Designing a minibinder against a hemerythrin-like domain

This site posed the problem of covering a helical surface on which leucine, methionine and tyrosine side chains lay among charged ones. A partner had to bury the nonpolar groups without leaving nearby charges stripped of water and unpaired. The target was a hemerythrin-like domain-containing protein from Gammaproteobacteria, and the binder was an 87-residue, three-helix miniprotein. Every structure and binding outcome here was computed, and none was measured.

Target sequence: MVPPILEPNSNPQPHDIDSEHQVQIGLLNALCDAVECDEDAAAIQDILDQLVSYSELHFMSEQLLMRMYAYPDYDDHVRDHDEMTDRLREIRDRVVNGEQSFALANAHSMKLFLLSHIRSRDHDLGAYLQRMQGAET

Starting binder: MEELYKRIKNDPEARELLKKLRDRAALYFGKSSKWKRGKRPELSEEAAKEVKKRVLRPLAIVEEIARGGEDDEELKEIVRELIEILQ

In silico complex, binder last:
Amino acid sequence: MVPPILEPNSNPQPHDIDSEHQVQIGLLNALCDAVECDEDAAAIQDILDQLVSYSELHFMSEQLLMRMYAYPDYDDHVRDHDEMTDRLREIRDRVVNGEQSFALANAHSMKLFLLSHIRSRDHDLGAYLQRMQGAET
Amino acid sequence: MEELYKRIKNDPEARELLKKLRDRAALYFGKSSKWKRGKRPELSEEAAKEVKKRVLRPLAIVEEIARGGEDDEELKEIVRELIEILQ
């Protein structure tokens, strides 16, 4: 499978569902960059605090939408959200306790997990919500 | 029939999720003495703006439903508090 071509300043994917995750993806990219460049613990902690805060609120807002529209795959979607939140909190806790190498070991895999979640589960949720909102017209 | 209204009014998980969302939003954005000013991470102005927008989207639907509902004062109050926090 050939991955999509990504260009600077290019238009988003045709369905543009990923625009809702641009901040989250950006924070994960910043985390990966900071750990790869061996930035100090305070800088890494600040990125992780923002990422946890943003993700918790974002996930809960999605979960509320899923309840509102009786999304059939709610349980699986929430399970991913819980796993992502737990992983982010663990990385943050380890960095606070001086284990910056844990962030180095786990930042890229966390990014891949989030991207996979967006491309599969959030894509399916977006399509479902669009059908349900259109059916109300 | 408004299926969304019936679903939220009769869904204890949705109500608990709204309460959790209020509590987390208050932690990160609460400004008055009514809301705790605990230690909170500072989101960038852009990240704060975006997450508030995402949270307000479902709340606008709940607020409209609550205005049309008769006697769900708990739901109305949770939504009011969330909107206050996010301003």
């Amino acid at each position: 499978m050939v991955p999509p071509i990504l260009e600077p300043n290019s238009n988003p994917q045709p369905h543009d569902i990923d625009s809702e995750h641009q901040v989250q993806i950006g924070l994960l990219n910043a985390l990966c960059d900071a750990v790869e460049c061996d930035e100090d613990a305070a800088a890494i902690q600040d990125i992780l605090d923002q990422l946890v805060s943003y993700s918790e609120l974002h996930f809960m807002s999605e979960q509320l939408l899923m309840r509102m529209y009786a999304y059939p795959d709610y349980d699986d979607h929430v399970r991913d959200h819980d796993e992502m939140t737990d992983r982010l909190r663990e990385i943050r806790d380890r960095v606070v306790n001086g284990e910056q190498s844990f962030a180095l070991a786990n930042a890229h895999s966390m990014k891949l997990f989030l991207l996979s979640h967006i491309r599969s589960r959030d894509h399916d949720l977006g399509a479902y919500l669009q059908r349900m909102q259109g059916a109300e017209t | 029939m408004e299926e969304l209204y019936k679903r939220i009014k009769n869904d204890p998980e949705a109500r608990e999720l709204l309460k959790k969302l209020r509590d987390r939003a208050a932690l990160y954005f609460g400004k008055s003495s009514k809301w705790k000013r605990g230690k909170r991470p500072e989101l960038s102005e852009e990240a704060a703006k975006e997450v508030k927008k995402r949270v307000l989207r479902p709340l606008a639907i709940v607020e409209e439903i609550a205005r049309g509902g008769e006697d769900d004062e708990e739901l109305k109050e949770i939504v009011r508090e969330l909107i206050e926090i996010l301003q």

Each mutant carried two binder substitutions and was compared with the running best, initially the starting design.

1. V51->I with P58->L was predicted to bind much worse. Both sat in helix 3, where the valine had touched the target's Y54 and L57, and the proline its L64 and L65. The larger replacements kept only L57 and L64, respectively, and the binder shifted, suggesting too much bulk between the helices.

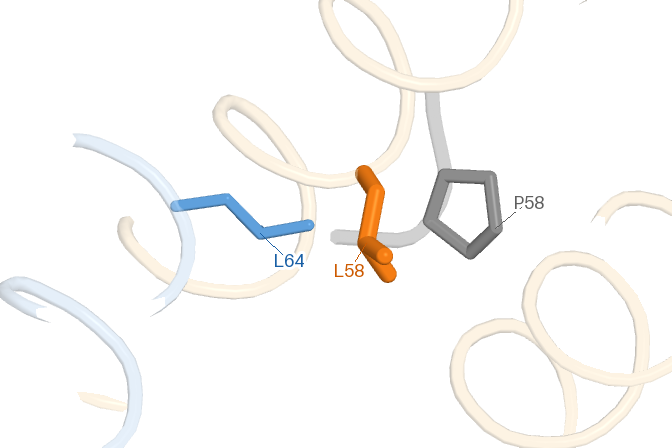
P58->L near target L64, with the old binder laid onto the new pose (old side chain gray, new one orange, target residues blue). Each close-up shows one of several predicted models, with close polar atoms joined by dashes; only those that persist from model to model count as bonds in the text.

2. L43->Q with A47->Y, also in helix 3, was predicted to be neutral. Glutamine kept the leucine's contact with target Q50 and added a hydrogen bond. Tyrosine left the alanine's partner, target Y54, for V23 and L27, hydrogen bonding to the V23 backbone. The pose shifted without net benefit, and the starting design stayed.

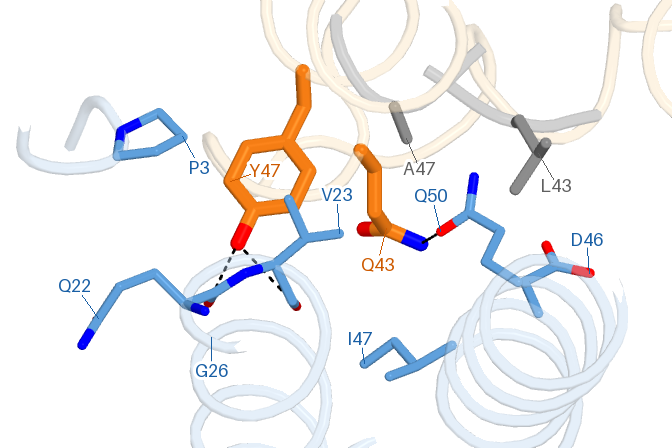
A47->Y and L43->Q among target residues including V23, G26 and Q50.

3. L4->I with I61->T left computed binding about the same. In helix 1, isoleucine retained target Y69 and added M68. In helix 3, threonine still touched M68, so this contact apparently tolerated a smaller, more polar residue.

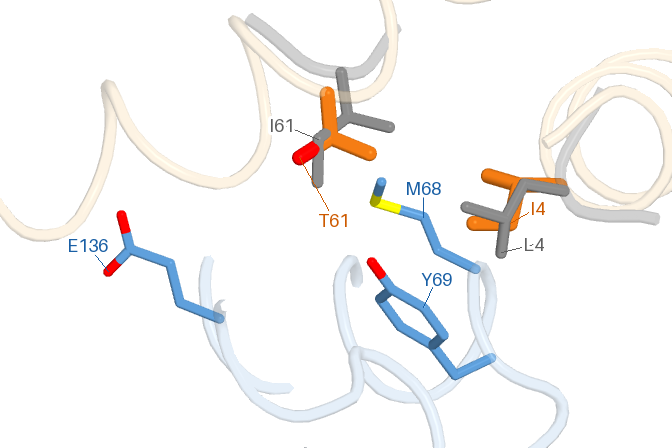
L4->I and I61->T with target M68, Y69 and E136.

4. D11->N with R54->D was predicted to destabilize the complex. The neutral amide in the loop after helix 1 lost the salt bridge to target R67. In helix 3, aspartate traded the arginine's salt bridge with target E20 for hydrogen bonds to H58 and S61, which apparently did not make up for the broken ion pairs.

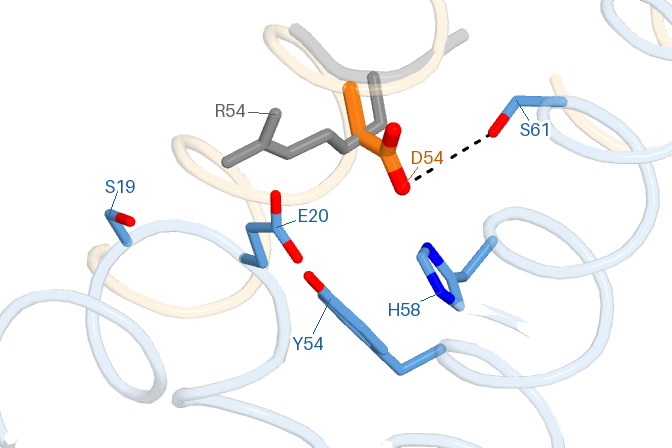
R54->D with target S19, E20, Y54, H58 and S61.

5. With L4->Q and A25->D, predicted binding was weaker. Glutamine kept target Y69, added M68 and hydrogen bonded to E136. Position 25, in helix 2, only grazed target L57 either way, but a carboxylate beside leucine may have been costly to shield from water. Binder P41 and L43 also lost their contacts.

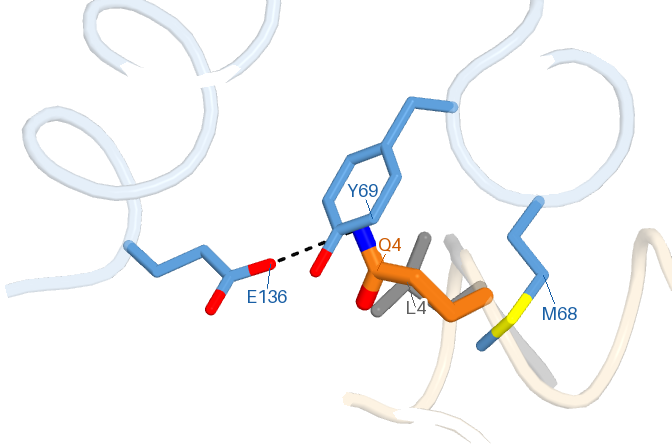
L4->Q with target M68, Y69 and E136.

6. I8->W with L43->Q was predicted to be strongly deleterious. The original residues had rested on target M68 and Q50, respectively, but the mutant could not be placed reliably. Since the same glutamine was tolerated in mutant 2, tryptophan's bulk in helix 1 was the likelier cause.

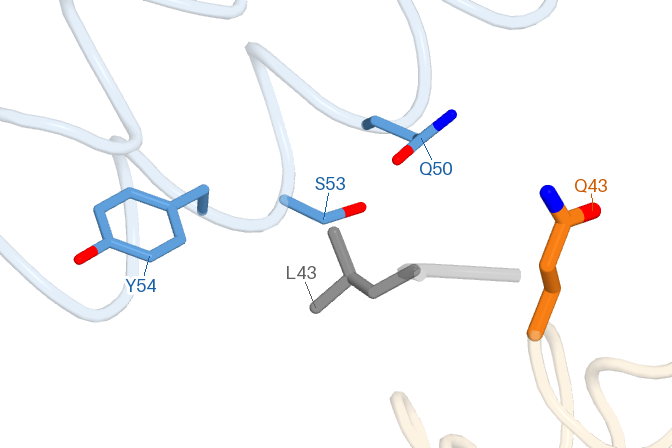
L43->Q near target Q50, S53 and Y54, with the mutant laid onto the earlier design's pose.

7. L18->V with Y28->I, both in helix 2, made little difference to predicted binding. Valine still reached target L64. Isoleucine kept the tyrosine's packing on S53 and L57 but lost its hydrogen bond to E56, which therefore seemed dispensable.

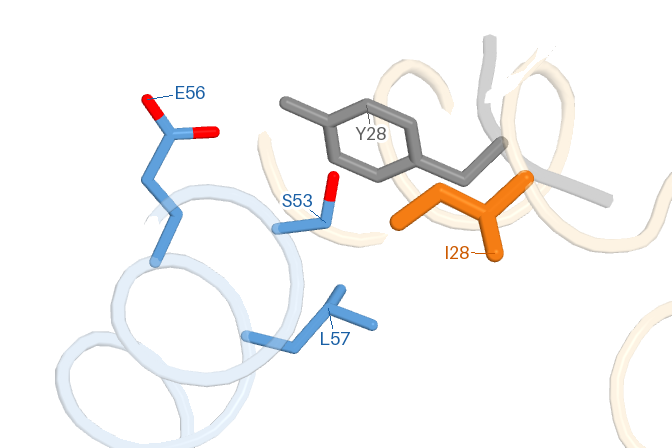
Y28->I with target S53, E56 and L57.

8. Computed binding went down with L17->F and R57->K. In helix 2, phenylalanine met the same target residues as leucine, M60, Q63 and L64, but nearby binder E13 and A14 stopped packing against R67, perhaps displaced by the ring. In helix 3, lysine lost the arginine's faint contacts with target L65 and Q133.

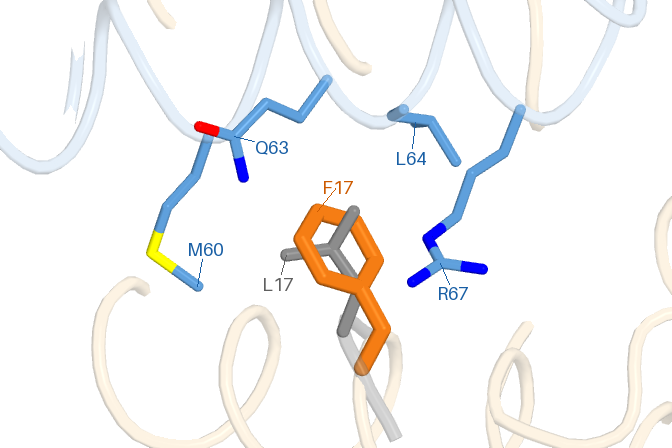
L17->F with target M60, Q63, L64 and R67.

9. R7->E with L21->E was predicted to bind far worse, and no trustworthy pose emerged. The helix 1 arginine had lain against target M68 and A70, donating a hydrogen bond to the M68 backbone, which glutamate could not do. The helix 2 leucine had covered target M60, probably a poor neighbour for a charge.

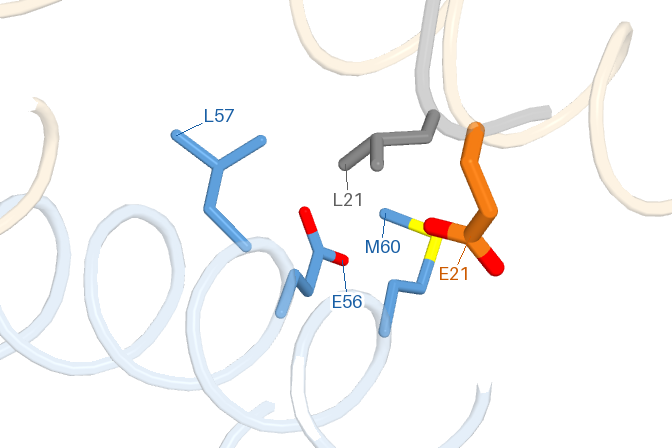
L21->E near target E56, L57 and M60, with the mutant laid onto the earlier design's pose.

10. A14->G with L18->M was predicted to destabilize the complex severely. These helix 2 positions had touched target R67 and L64, respectively, but the binder adopted a different pose in which neither held a contact. Glycine may have loosened the helix, and flexible methionine may have fitted less snugly than leucine.

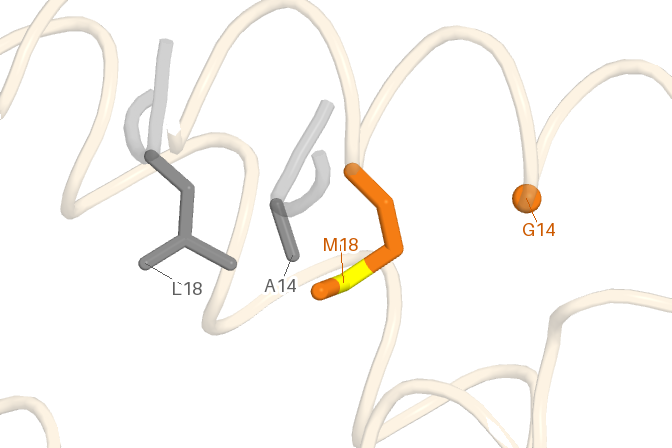
A14->G and L18->M, with the old binder laid onto the new pose and no target residue close enough to draw.

11. For L17->M with K20->I, both in helix 2, predicted binding was weaker. Methionine kept target M60 and Q63 but exchanged L64 for R67 and Y74. Isoleucine settled on M60, which the lysine had only brushed, while binder L21 and R24 came off it. The new packing seemed to displace more useful contacts.

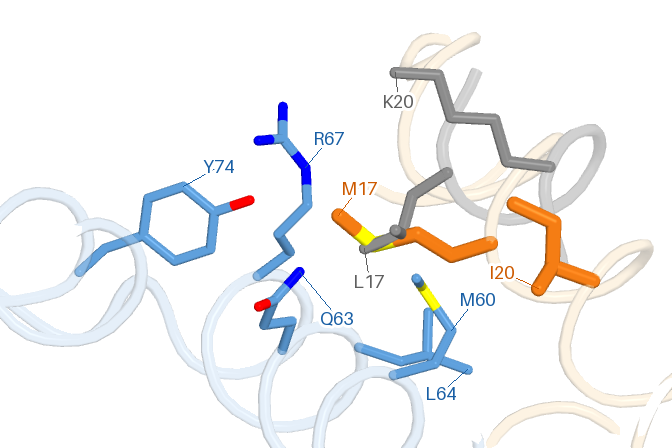
L17->M and K20->I with target M60, Q63, L64, R67 and Y74.

12. I8->L with S44->A was predicted to bind better and became the running best. Leucine gave up the isoleucine's packing on target M68 and only skimmed L64, while position 44, in helix 3, remained marginal to Q50. Those contacts did not explain the gain. Elsewhere, binder K31 and K34 formed salt bridges with target D49 and D46, possibly helped by a small adjustment of the bundle.

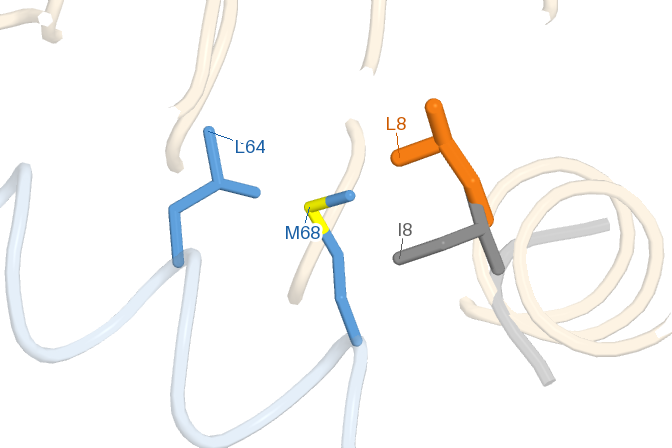
I8->L with target L64 and M68.

13. K34->Y with L56->K sent computed binding sharply down, leaving no dependable pose. Tyrosine removed the helix 2 charge that had paired with target D46. The helix 3 leucine had scarcely reached target L57 and S61, so lysine there may have disturbed the binder's own packing or brought charge against a nonpolar surface.

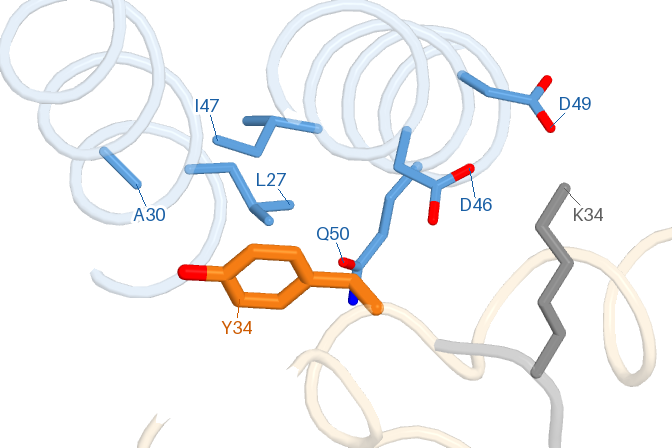
K34->Y near target D46, I47, D49 and Q50, with the mutant laid onto the earlier design's pose.

14. G30->K with P58->A was predicted to stabilize the complex, and both were carried forward. Position 30, in helix 2, held no lasting target contact before or after, and alanine lost the proline's contacts with target S61, L64 and L65. Replacing glycine and proline within helices may instead have steadied the binder. Its Y28 and W35 also gained hydrogen bonds to target Q50 and the D46 backbone.

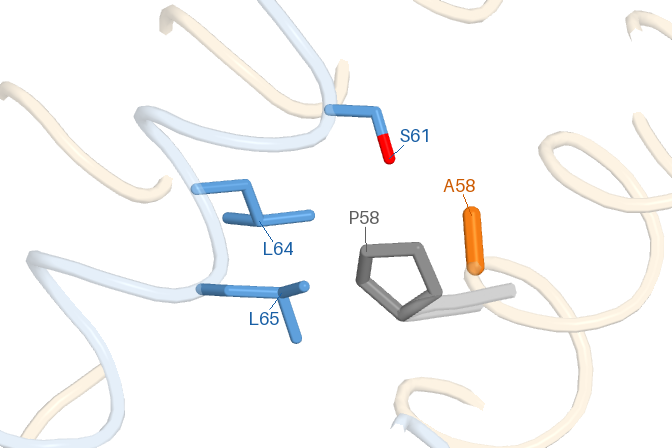
P58->A with target S61, L64 and L65.

15. R54->F with I65->L, both in helix 3, was predicted to be beneficial and gave the next running best. Phenylalanine sacrificed the salt bridge to target E20 but still packed against E20 and S61, and added Y54, L57 and H58. Leucine lost the isoleucine's slight contact with target M68. The ring's broad packing was the likelier source of the gain, though it was not tested alone.

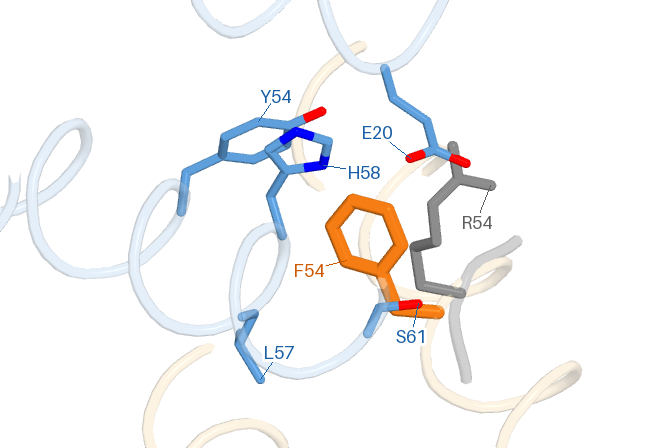
R54->F with target E20, Y54, L57, H58 and S61.

16. E50->D with F54->M was predicted to be neutral and was not kept. In helix 3, aspartate preserved the hydrogen bond to target S19, added another to Y54 and lost V23. Methionine touched the same target residues as phenylalanine, suggesting that nonpolar coverage mattered more than aromaticity.

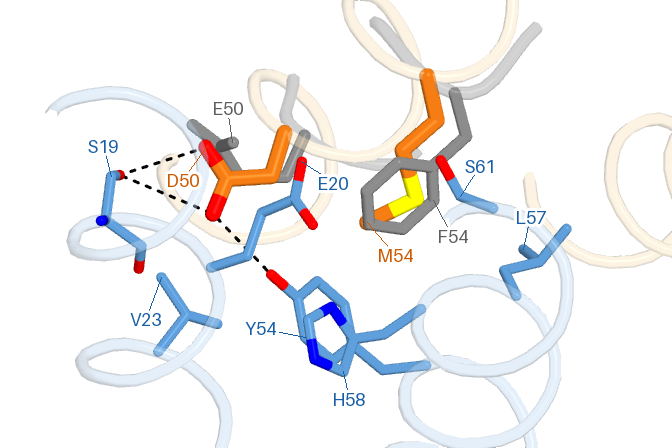
F54->M and E50->D with target residues including S19, E20, V23, Y54 and H58.

17. With D11->Q and F54->K, predicted binding was much weaker. Glutamine lost the salt bridge to target R67, the pose shifted, and helix 1 lost contacts with R67, M68 and Y69. Lysine paired with target E20 and retained Y54, L57 and H58, but may have paid for burying its charge. As in mutant 4, the effects of positions 11 and 54 could not be separated.

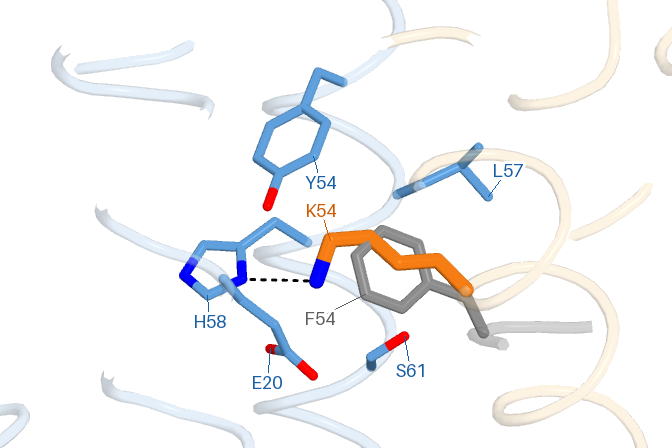
F54->K with target E20, Y54, L57, H58 and S61.

Mutant 15 was the best overall, combining I8->L, G30->K, S44->A, R54->F, P58->A and I65->L. It was predicted to bind far better than the starting design, with a confidently modelled interface.

Final binder: MEELYKRLKNDPEARELLKKLRDRAALYFKKSSKWKRGKRPELAEEAAKEVKKFVLRALAIVEELARGGEDDEELKEIVRELIEILQ

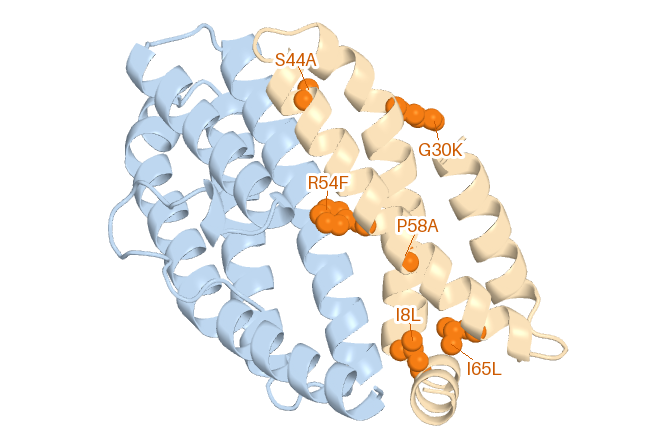
The final complex, with the target pale blue, the binder pale orange and the side chains that differ from the start as orange spheres.

The predictions favored nonpolar coverage of the target's stripe from Y54 to Y69. Binder L17, L18 and L21 covered M60 and L64, while L4 and L8 met Y69 and M68. Binder V51 and a large hydrophobic residue at 54, phenylalanine or methionine, covered Y54 and L57, with tyrosine or isoleucine at 28 alongside. Around this stripe, the favored design placed complementary charges: binder D11 against target R67, R24 against E56, and K31 and K34 against D49 and D46, with R7 bonding to the target backbone. Alanine at 58 and lysine at 30 were favored together over proline and glycine.

Judging from paired substitutions, the predictions argued against extra bulk at binder positions 8, 17, 51 and 58, glycine at 14, new charges at 21, 25 and 56, and loss of the charged partners for target R67 and D46.